# Minibinder edits against SdhE

The target was the FAD assembly factor SdhE from Burkholderiales.

Target sequence: MAADDQLLDERERSVIRWRCRRGLVENDLFIEQFFARHGQALTHGQAQALALLMDLSDNDLLDLLLRRKEPSGVQDTAAVRQLLELIRRPAPSPLG

Starting minibinder: PSLEEVYERAKEYFKDDPNVKVELEPKLNYVDVEATDENGYRYSAIFLLDPDGIELEINPNDGPLLEKFKKKMEEVYKLVMQ

Structure prediction before any mutation:
């Protein structure tokens, strides 16, 4: 049966990866690392959570990725919070 | 026109601009156009083949030249789809 935990096919993965390109390099570094680790096994639920995050401005998204903010409004779902922890990946050391 | 023709026309249009990269993804049925401004901000467009034809999609961001890029890609789309 189709469900949120159904995996994306190859074209769906490529298109969602394209749609997650930003312009601000700091965001793109987090996003590229996420796709390198998880991009071959994305679910439809994860794709929906990514789309919600991509509605944010570049600076708001960066604040979430750097843990300066937590999800709010339409991004405040269990799926988004779970996805966000996969993208946030612990850095080797704190930035500044 | 076919996706390959759209690719060749887009590649020809941008042939002298080193800041624009045009790539065909034939297995996935799209053409990817990426431009970079002088500050390193990236702008992306796609010519995506669906059953209804080839459509232009522009990936939004907060880049200062996004509207200029969008207008340029709309002009390119008209040209390559002739």

All structures and binding effects were computed, and none was checked by experiment.

## Mutant 1

The edits p.Arg42Asn + p.Asp62Asn replaced a strand arginine salt-bridged to target Asp28 and a loop aspartate touching target Ser57 and Asp58. Predicted affinity decreased sharply, and the starting sequence remained the working design. No reliable bound arrangement emerged. Losing the salt bridge may have outweighed any relief of repulsion near target Asp58.

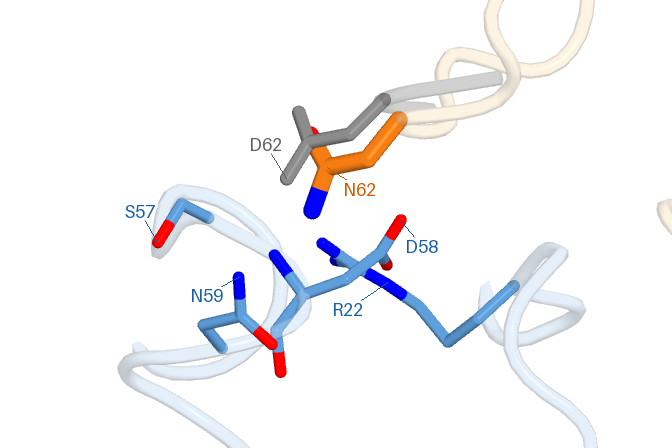
The p.Asp62Asn edit, overlaid on the earlier pose, with the old side chain gray, the new one orange, and target Arg22, Ser57 and Asp58 blue. These views use one predicted model apiece and draw its polar contacts as dashes; the description keeps to bonds found in a majority of the models.

## Mutant 2

In p.Leu28Gln + p.Asn29Phe, the outgoing loop leucine had rested on target Glu10 and Arg11, while the asparagine only grazed Arg11. The pair was predicted to boost binding and entered the working design. Binder Gln28 made no lasting contact, but Phe29 covered target Glu10, Arg11 and Ser14, plausibly supplying a broader packing surface. Binder Lys27 also gained a salt bridge to target Glu10, and binder Glu25 a hydrogen bond to target Ser14.

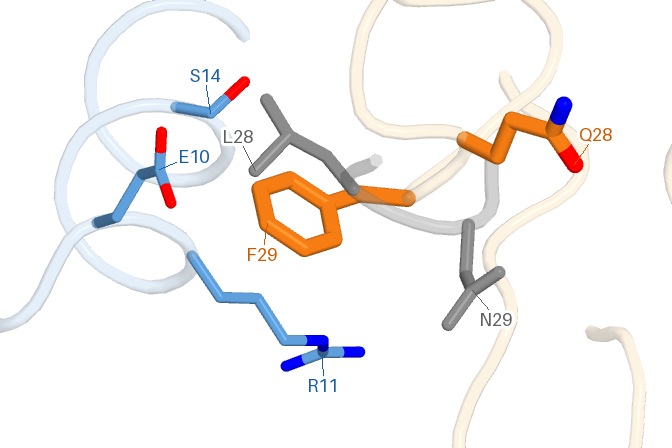
The p.Leu28Gln + p.Asn29Phe edits beside target Glu10, Arg11 and Ser14.

## Mutant 3

Before p.Ser44Phe + p.Pro60Lys, the strand serine touched target Trp18 and hydrogen-bonded to Arg21; the loop proline made only glancing contacts. The mutant was a poorer predicted binder and was dropped. Phenylalanine lay against both target residues, and lysine bonded to the target Asp55 backbone. However, binder Glu25 and Lys27 lost their partners, suggesting an unfavorable shift in fit.

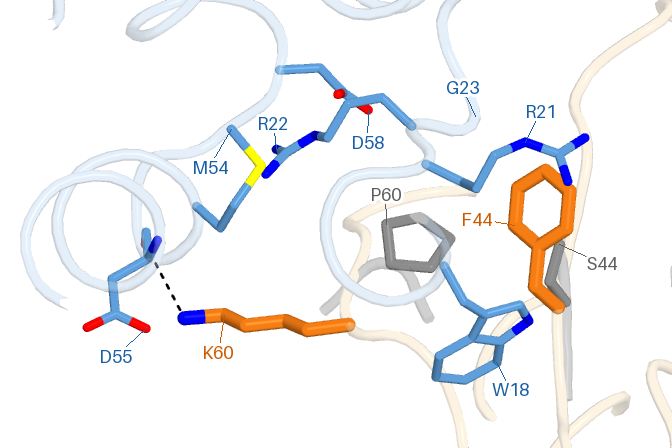
The p.Ser44Phe + p.Pro60Lys edits with target Trp18, Arg21 and Asp55.

## Mutant 4

The pair p.Ile46Gly + p.Pro60Asn removed a strand side chain resting on target Trp18 and replaced the loop proline skimming target Arg21, Gly23 and Asp58. Predicted affinity increased greatly, and both edits joined the working design. Neither new residue made much contact, but binder Asp32 and Leu48 now packed against target Trp18, and binder Asn59 against target Arg19. Removing bulk may have let the sheet settle around the tryptophan, although a freer loop could also have contributed.

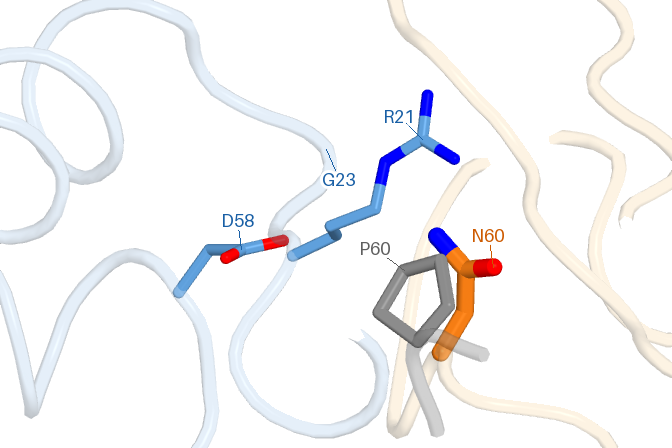
The p.Pro60Asn edit near target Arg21, Gly23 and Asp58.

## Mutant 5

With p.Tyr7Phe + p.Tyr41Arg, two tyrosines changed: one in a helix without steady target contact, the other in a strand, touching target Gly23 and Leu24 and hydrogen-bonding to Asp58. Predicted affinity held level, and neither edit was kept. Binder Arg41 preserved the packing and formed a salt bridge with target Asp58, apparently an even trade.

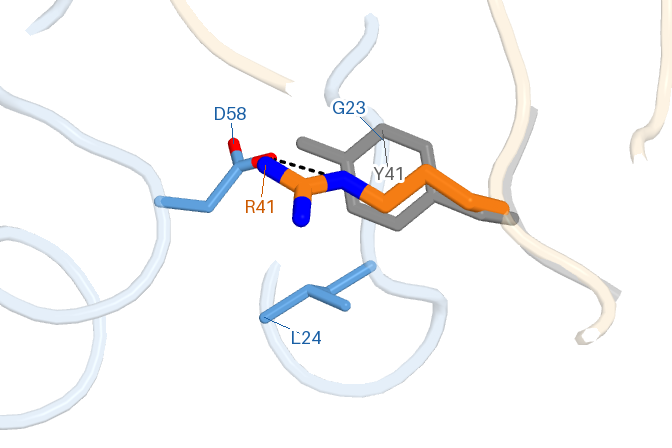
The p.Tyr41Arg edit beside target Gly23, Leu24 and Asp58.

## Mutant 6

The edits p.Phe29Met + p.Leu48Gln replaced the ring covering target Glu10, Arg11 and Ser14 and a strand leucine against target Trp18. They were expected to reduce affinity greatly and were discarded. Methionine missed target Glu10, and the polar glutamine scarcely reached Trp18, so thinner packing at either site could have been responsible.

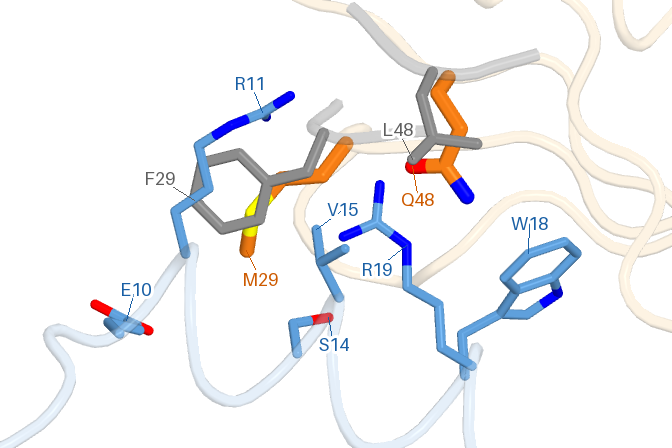
The p.Phe29Met + p.Leu48Gln edits with target Glu10, Arg11, Ser14 and Trp18.

## Mutant 7

In p.Tyr41Arg + p.Ser44Tyr, the tyrosine bonded to target Asp58 changed alongside a serine now only brushing target Trp18 and Arg21. Predicted binding was essentially unchanged, so the working design stood. Arginine again paired with target Asp58, while the new tyrosine lay against target Arg21 and Arg22. That extra contact brought no evident benefit.

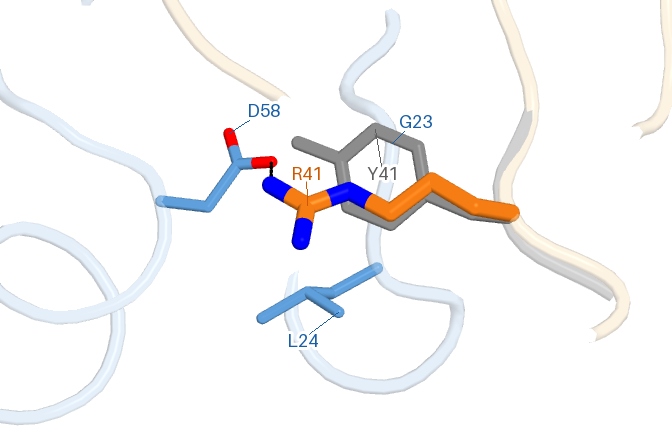
Target Gly23, Leu24 and Asp58 around p.Tyr41Arg.

## Mutant 8

Neither the strand glutamate nor the loop proline replaced in p.Glu34Met + p.Pro51Glu had a steady target partner. The mutant was a comparable predicted binder and was not retained. Methionine merely grazed target Arg21 and the new glutamate found no partner, suggesting that both positions were peripheral.

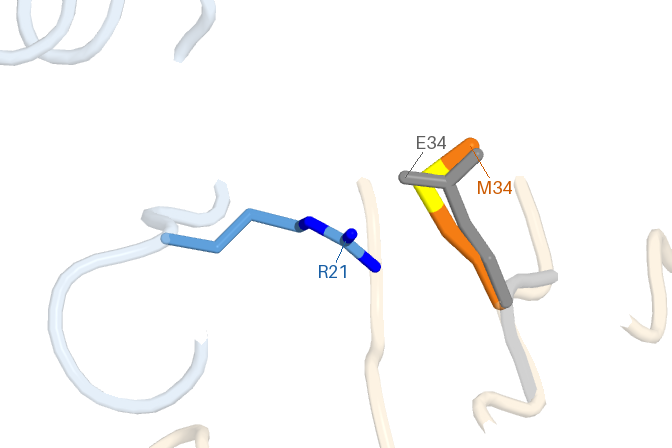
The p.Glu34Met edit near target Arg21.

## Mutant 9

Before p.Tyr30His + p.Asp62Thr, the strand tyrosine leaned on target Trp18, while the aspartate touched target Ser57 and bonded to the Asp58 backbone. The pair was predicted to diminish binding severely and was dropped. Histidine reached target Ser14, Val15 and Trp18, but threonine disengaged and binder Tyr41 lost its bond to target Asp58. Loosening that patch probably outweighed the gains.

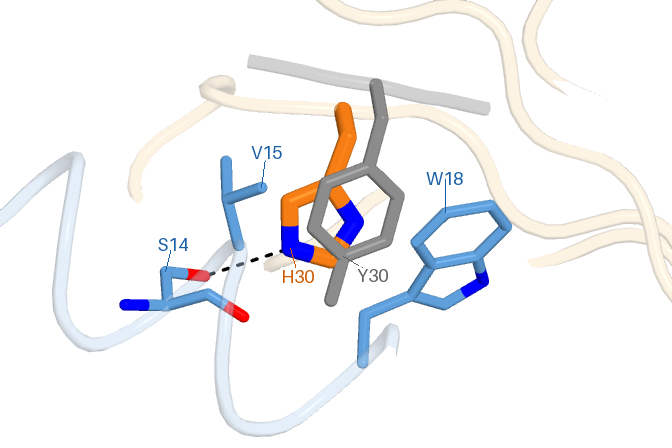
The p.Tyr30His edit with target Ser14, Val15 and Trp18.

## Mutant 10

The strand edits p.Gly40Ala + p.Arg42Lys replaced a glycine skimming target Gly23 and an arginine engaging target Gly23 and Asp28. Expected affinity hardly moved, and the working design stayed. Alanine remained marginal, while lysine kept the backbone hydrogen bond to target Gly23 and the salt bridge to Asp28. Either positive side chain seemed sufficient.

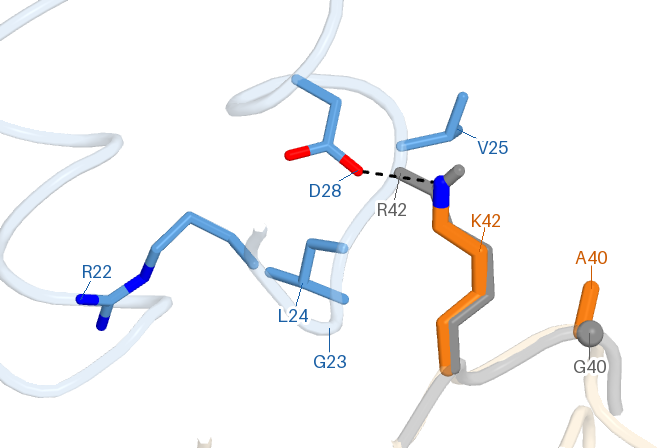
The p.Gly40Ala + p.Arg42Lys edits beside target Gly23 and Asp28.

## Mutant 11

In p.Tyr30Phe + p.Ser44Glu, the tyrosine against target Trp18 lost its hydroxyl, and the serine near target Trp18 and Arg21 became acidic. The result, a much poorer predicted binder, was set aside. Phenylalanine touched target Ser14 and Trp18, and glutamate salt-bridged to Arg21. Yet binder Tyr41 lost its packing and Glu25 its hydrogen bond, perhaps because the new contacts displaced the sheet.

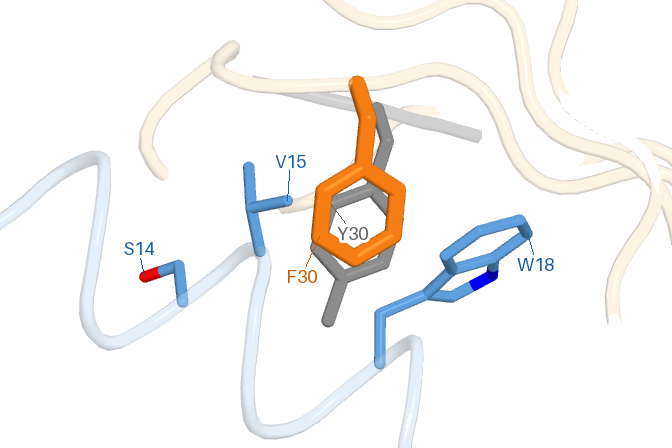
The p.Tyr30Phe edit near target Ser14, Val15 and Trp18.

## Mutant 12

The loop edits p.Asn60Ser + p.Asn61Gln changed one asparagine grazing target Gly23 and another hydrogen-bonded to the backbone of target Met54, Asp55 and Leu56. Predicted affinity decreased steeply; neither edit was kept. Serine had no steady partner, glutamine lost the backbone bonds, and binder Tyr41 lost its contacts too. The longer amide may have been unable to adopt asparagine's bonding geometry.

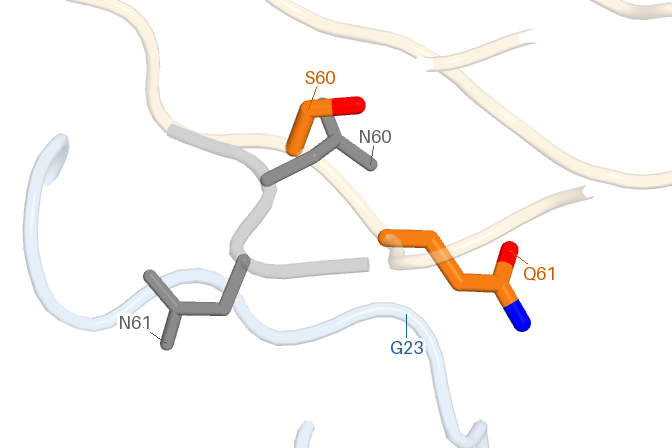
The p.Asn60Ser + p.Asn61Gln edits near target Gly23, with the old binder overlaid on the new pose.

## Mutant 13

Both strand residues replaced in p.Asp32Leu + p.Leu48Ala had packed against target Trp18; the aspartate also hydrogen-bonded to it and salt-bridged to target Arg21. The edits were expected to reduce affinity substantially and were discarded. Binder Leu32 retained only packing, and Ala48 fell short of the tryptophan. Lost polar bonds and lost hydrophobic cover were both plausible causes.

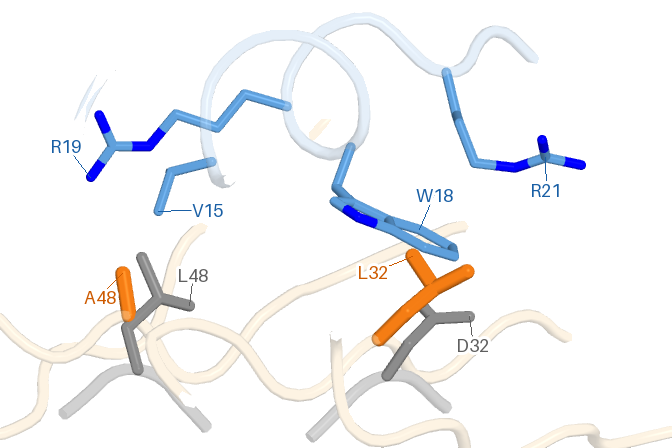
The p.Asp32Leu + p.Leu48Ala edits with target Trp18, Arg19 and Arg21.

## Mutant 14

The pair p.Glu57Trp + p.Asn59Glu replaced a strand glutamate salt-bridged to target Arg19 and a loop asparagine bonded to the target Trp18 backbone. This far poorer predicted binder was not carried forward. Its placement was too uncertain to assign contacts, although tryptophan could not have supplied the salt bridge and may have crowded the site.

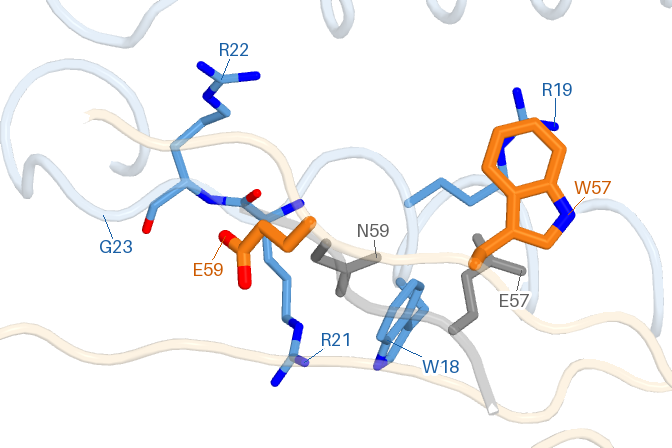
The p.Glu57Trp + p.Asn59Glu edits near target Trp18, Arg19 and Arg21.

## Mutant 15

The loop edits p.Phe29Met + p.Asp50Glu altered the ring spanning target Glu10, Arg11 and Ser14 and an aspartate paired with Arg11. Predicted affinity decreased, leaving the working design in place. Glutamate preserved the salt bridge, whereas methionine touched only target Arg11, making reduced packing the likelier explanation.

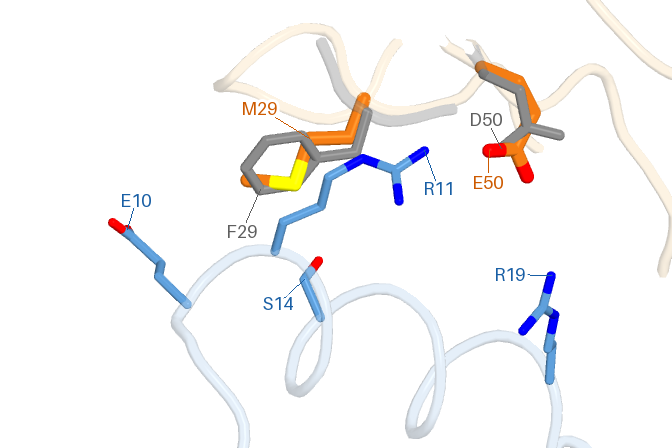
The p.Phe29Met + p.Asp50Glu edits beside target Glu10, Arg11 and Ser14.

## Mutant 16

In p.Phe29Leu + p.Glu57His, the same ring changed together with the glutamate contacting target Trp18 and Arg19. The combination was predicted to diminish binding markedly and was dropped. Leucine engaged only target Arg11, and histidine touched Arg19 without a salt bridge. Binder Lys27 also lost its salt bridge, so weaker charge pairing probably compounded the lost packing.

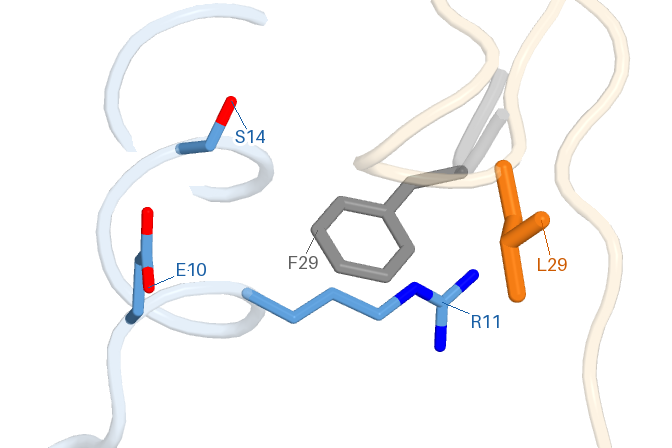
The p.Phe29Leu edit with target Glu10, Arg11 and Ser14.

## Mutant 17

Before p.Lys27Gly + p.Tyr41Arg, the loop lysine paired with target Glu10, and the tyrosine contacted target Gly23, Leu24 and Asp58. A large decrease in predicted affinity ruled this mutant out. Glycine made little contact, and arginine held only a salt bridge to target Asp58. Because p.Tyr41Arg had been tolerated in other pairs, losing the lysine or loosening its loop seemed the likelier cause.

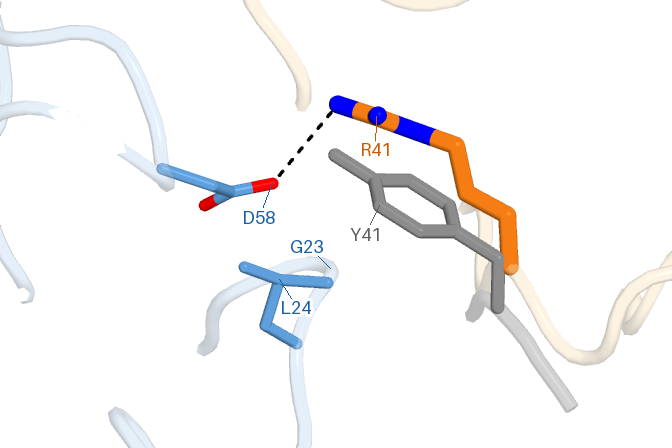
The p.Tyr41Arg edit near target Gly23, Leu24 and Asp58.

## Mutant 18

The edits p.Phe29Ile + p.Tyr41His replaced the rings lying against target Glu10, Arg11 and Ser14 and against target Gly23 and Leu24, respectively. Expected to reduce affinity strongly, they were not adopted. Isoleucine missed target Glu10, and histidine only brushed Gly23 and Asp58. Both smaller side chains apparently lacked reach.

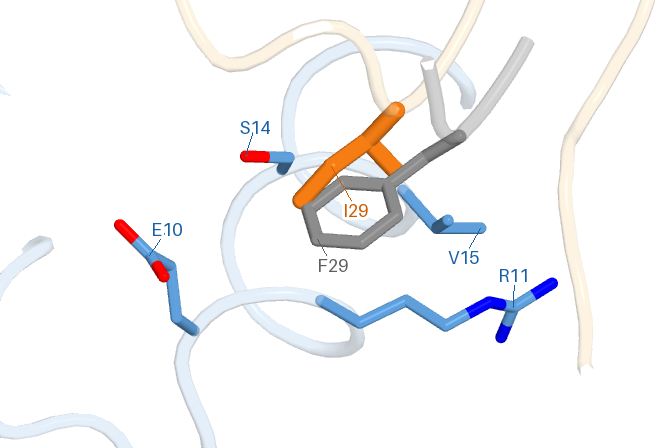
The p.Phe29Ile edit beside target Glu10, Arg11, Ser14 and Val15.

## What the predictions favored

Mutant 4 was the best design overall, carrying p.Leu28Gln + p.Asn29Phe + p.Ile46Gly + p.Pro60Asn. It was a far better predicted binder than the start.

Final sequence: PSLEEVYERAKEYFKDDPNVKVELEPKQFYVDVEATDENGYRYSAGFLLDPDGIELEINNNDGPLLEKFKKKMEEVYKLVMQ

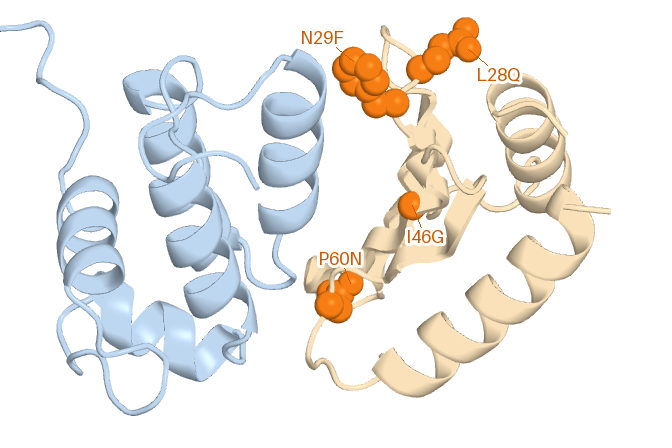
The final complex, with the target pale blue, the binder pale orange and side chains differing from the start as orange spheres.

The predictions favored surrounding target Trp18 with binder Tyr30, Asp32, Leu48, Glu57 and Asn59, with Gly46 possibly making room. They also favored complementary charges: binder Asp32, Asp50 and Glu57 opposite target Arg21, Arg11 and Arg19, binder Lys27 opposite target Glu10, and arginine or lysine at binder position 42 opposite target Asp28. Elsewhere on the binder, they preferred an aromatic Phe29, a long tyrosine or arginine at position 41, and short, polar Asn61 and Asp62 bonding to the target backbone.

Since edits came in pairs, individual effects remained inferences. Still, the models argued against aliphatic replacements for binder Phe29, small or polar substitutes for Leu48, removing established salt bridges, and adding local contacts at the expense of those made by binder Glu25, Lys27 or Tyr41.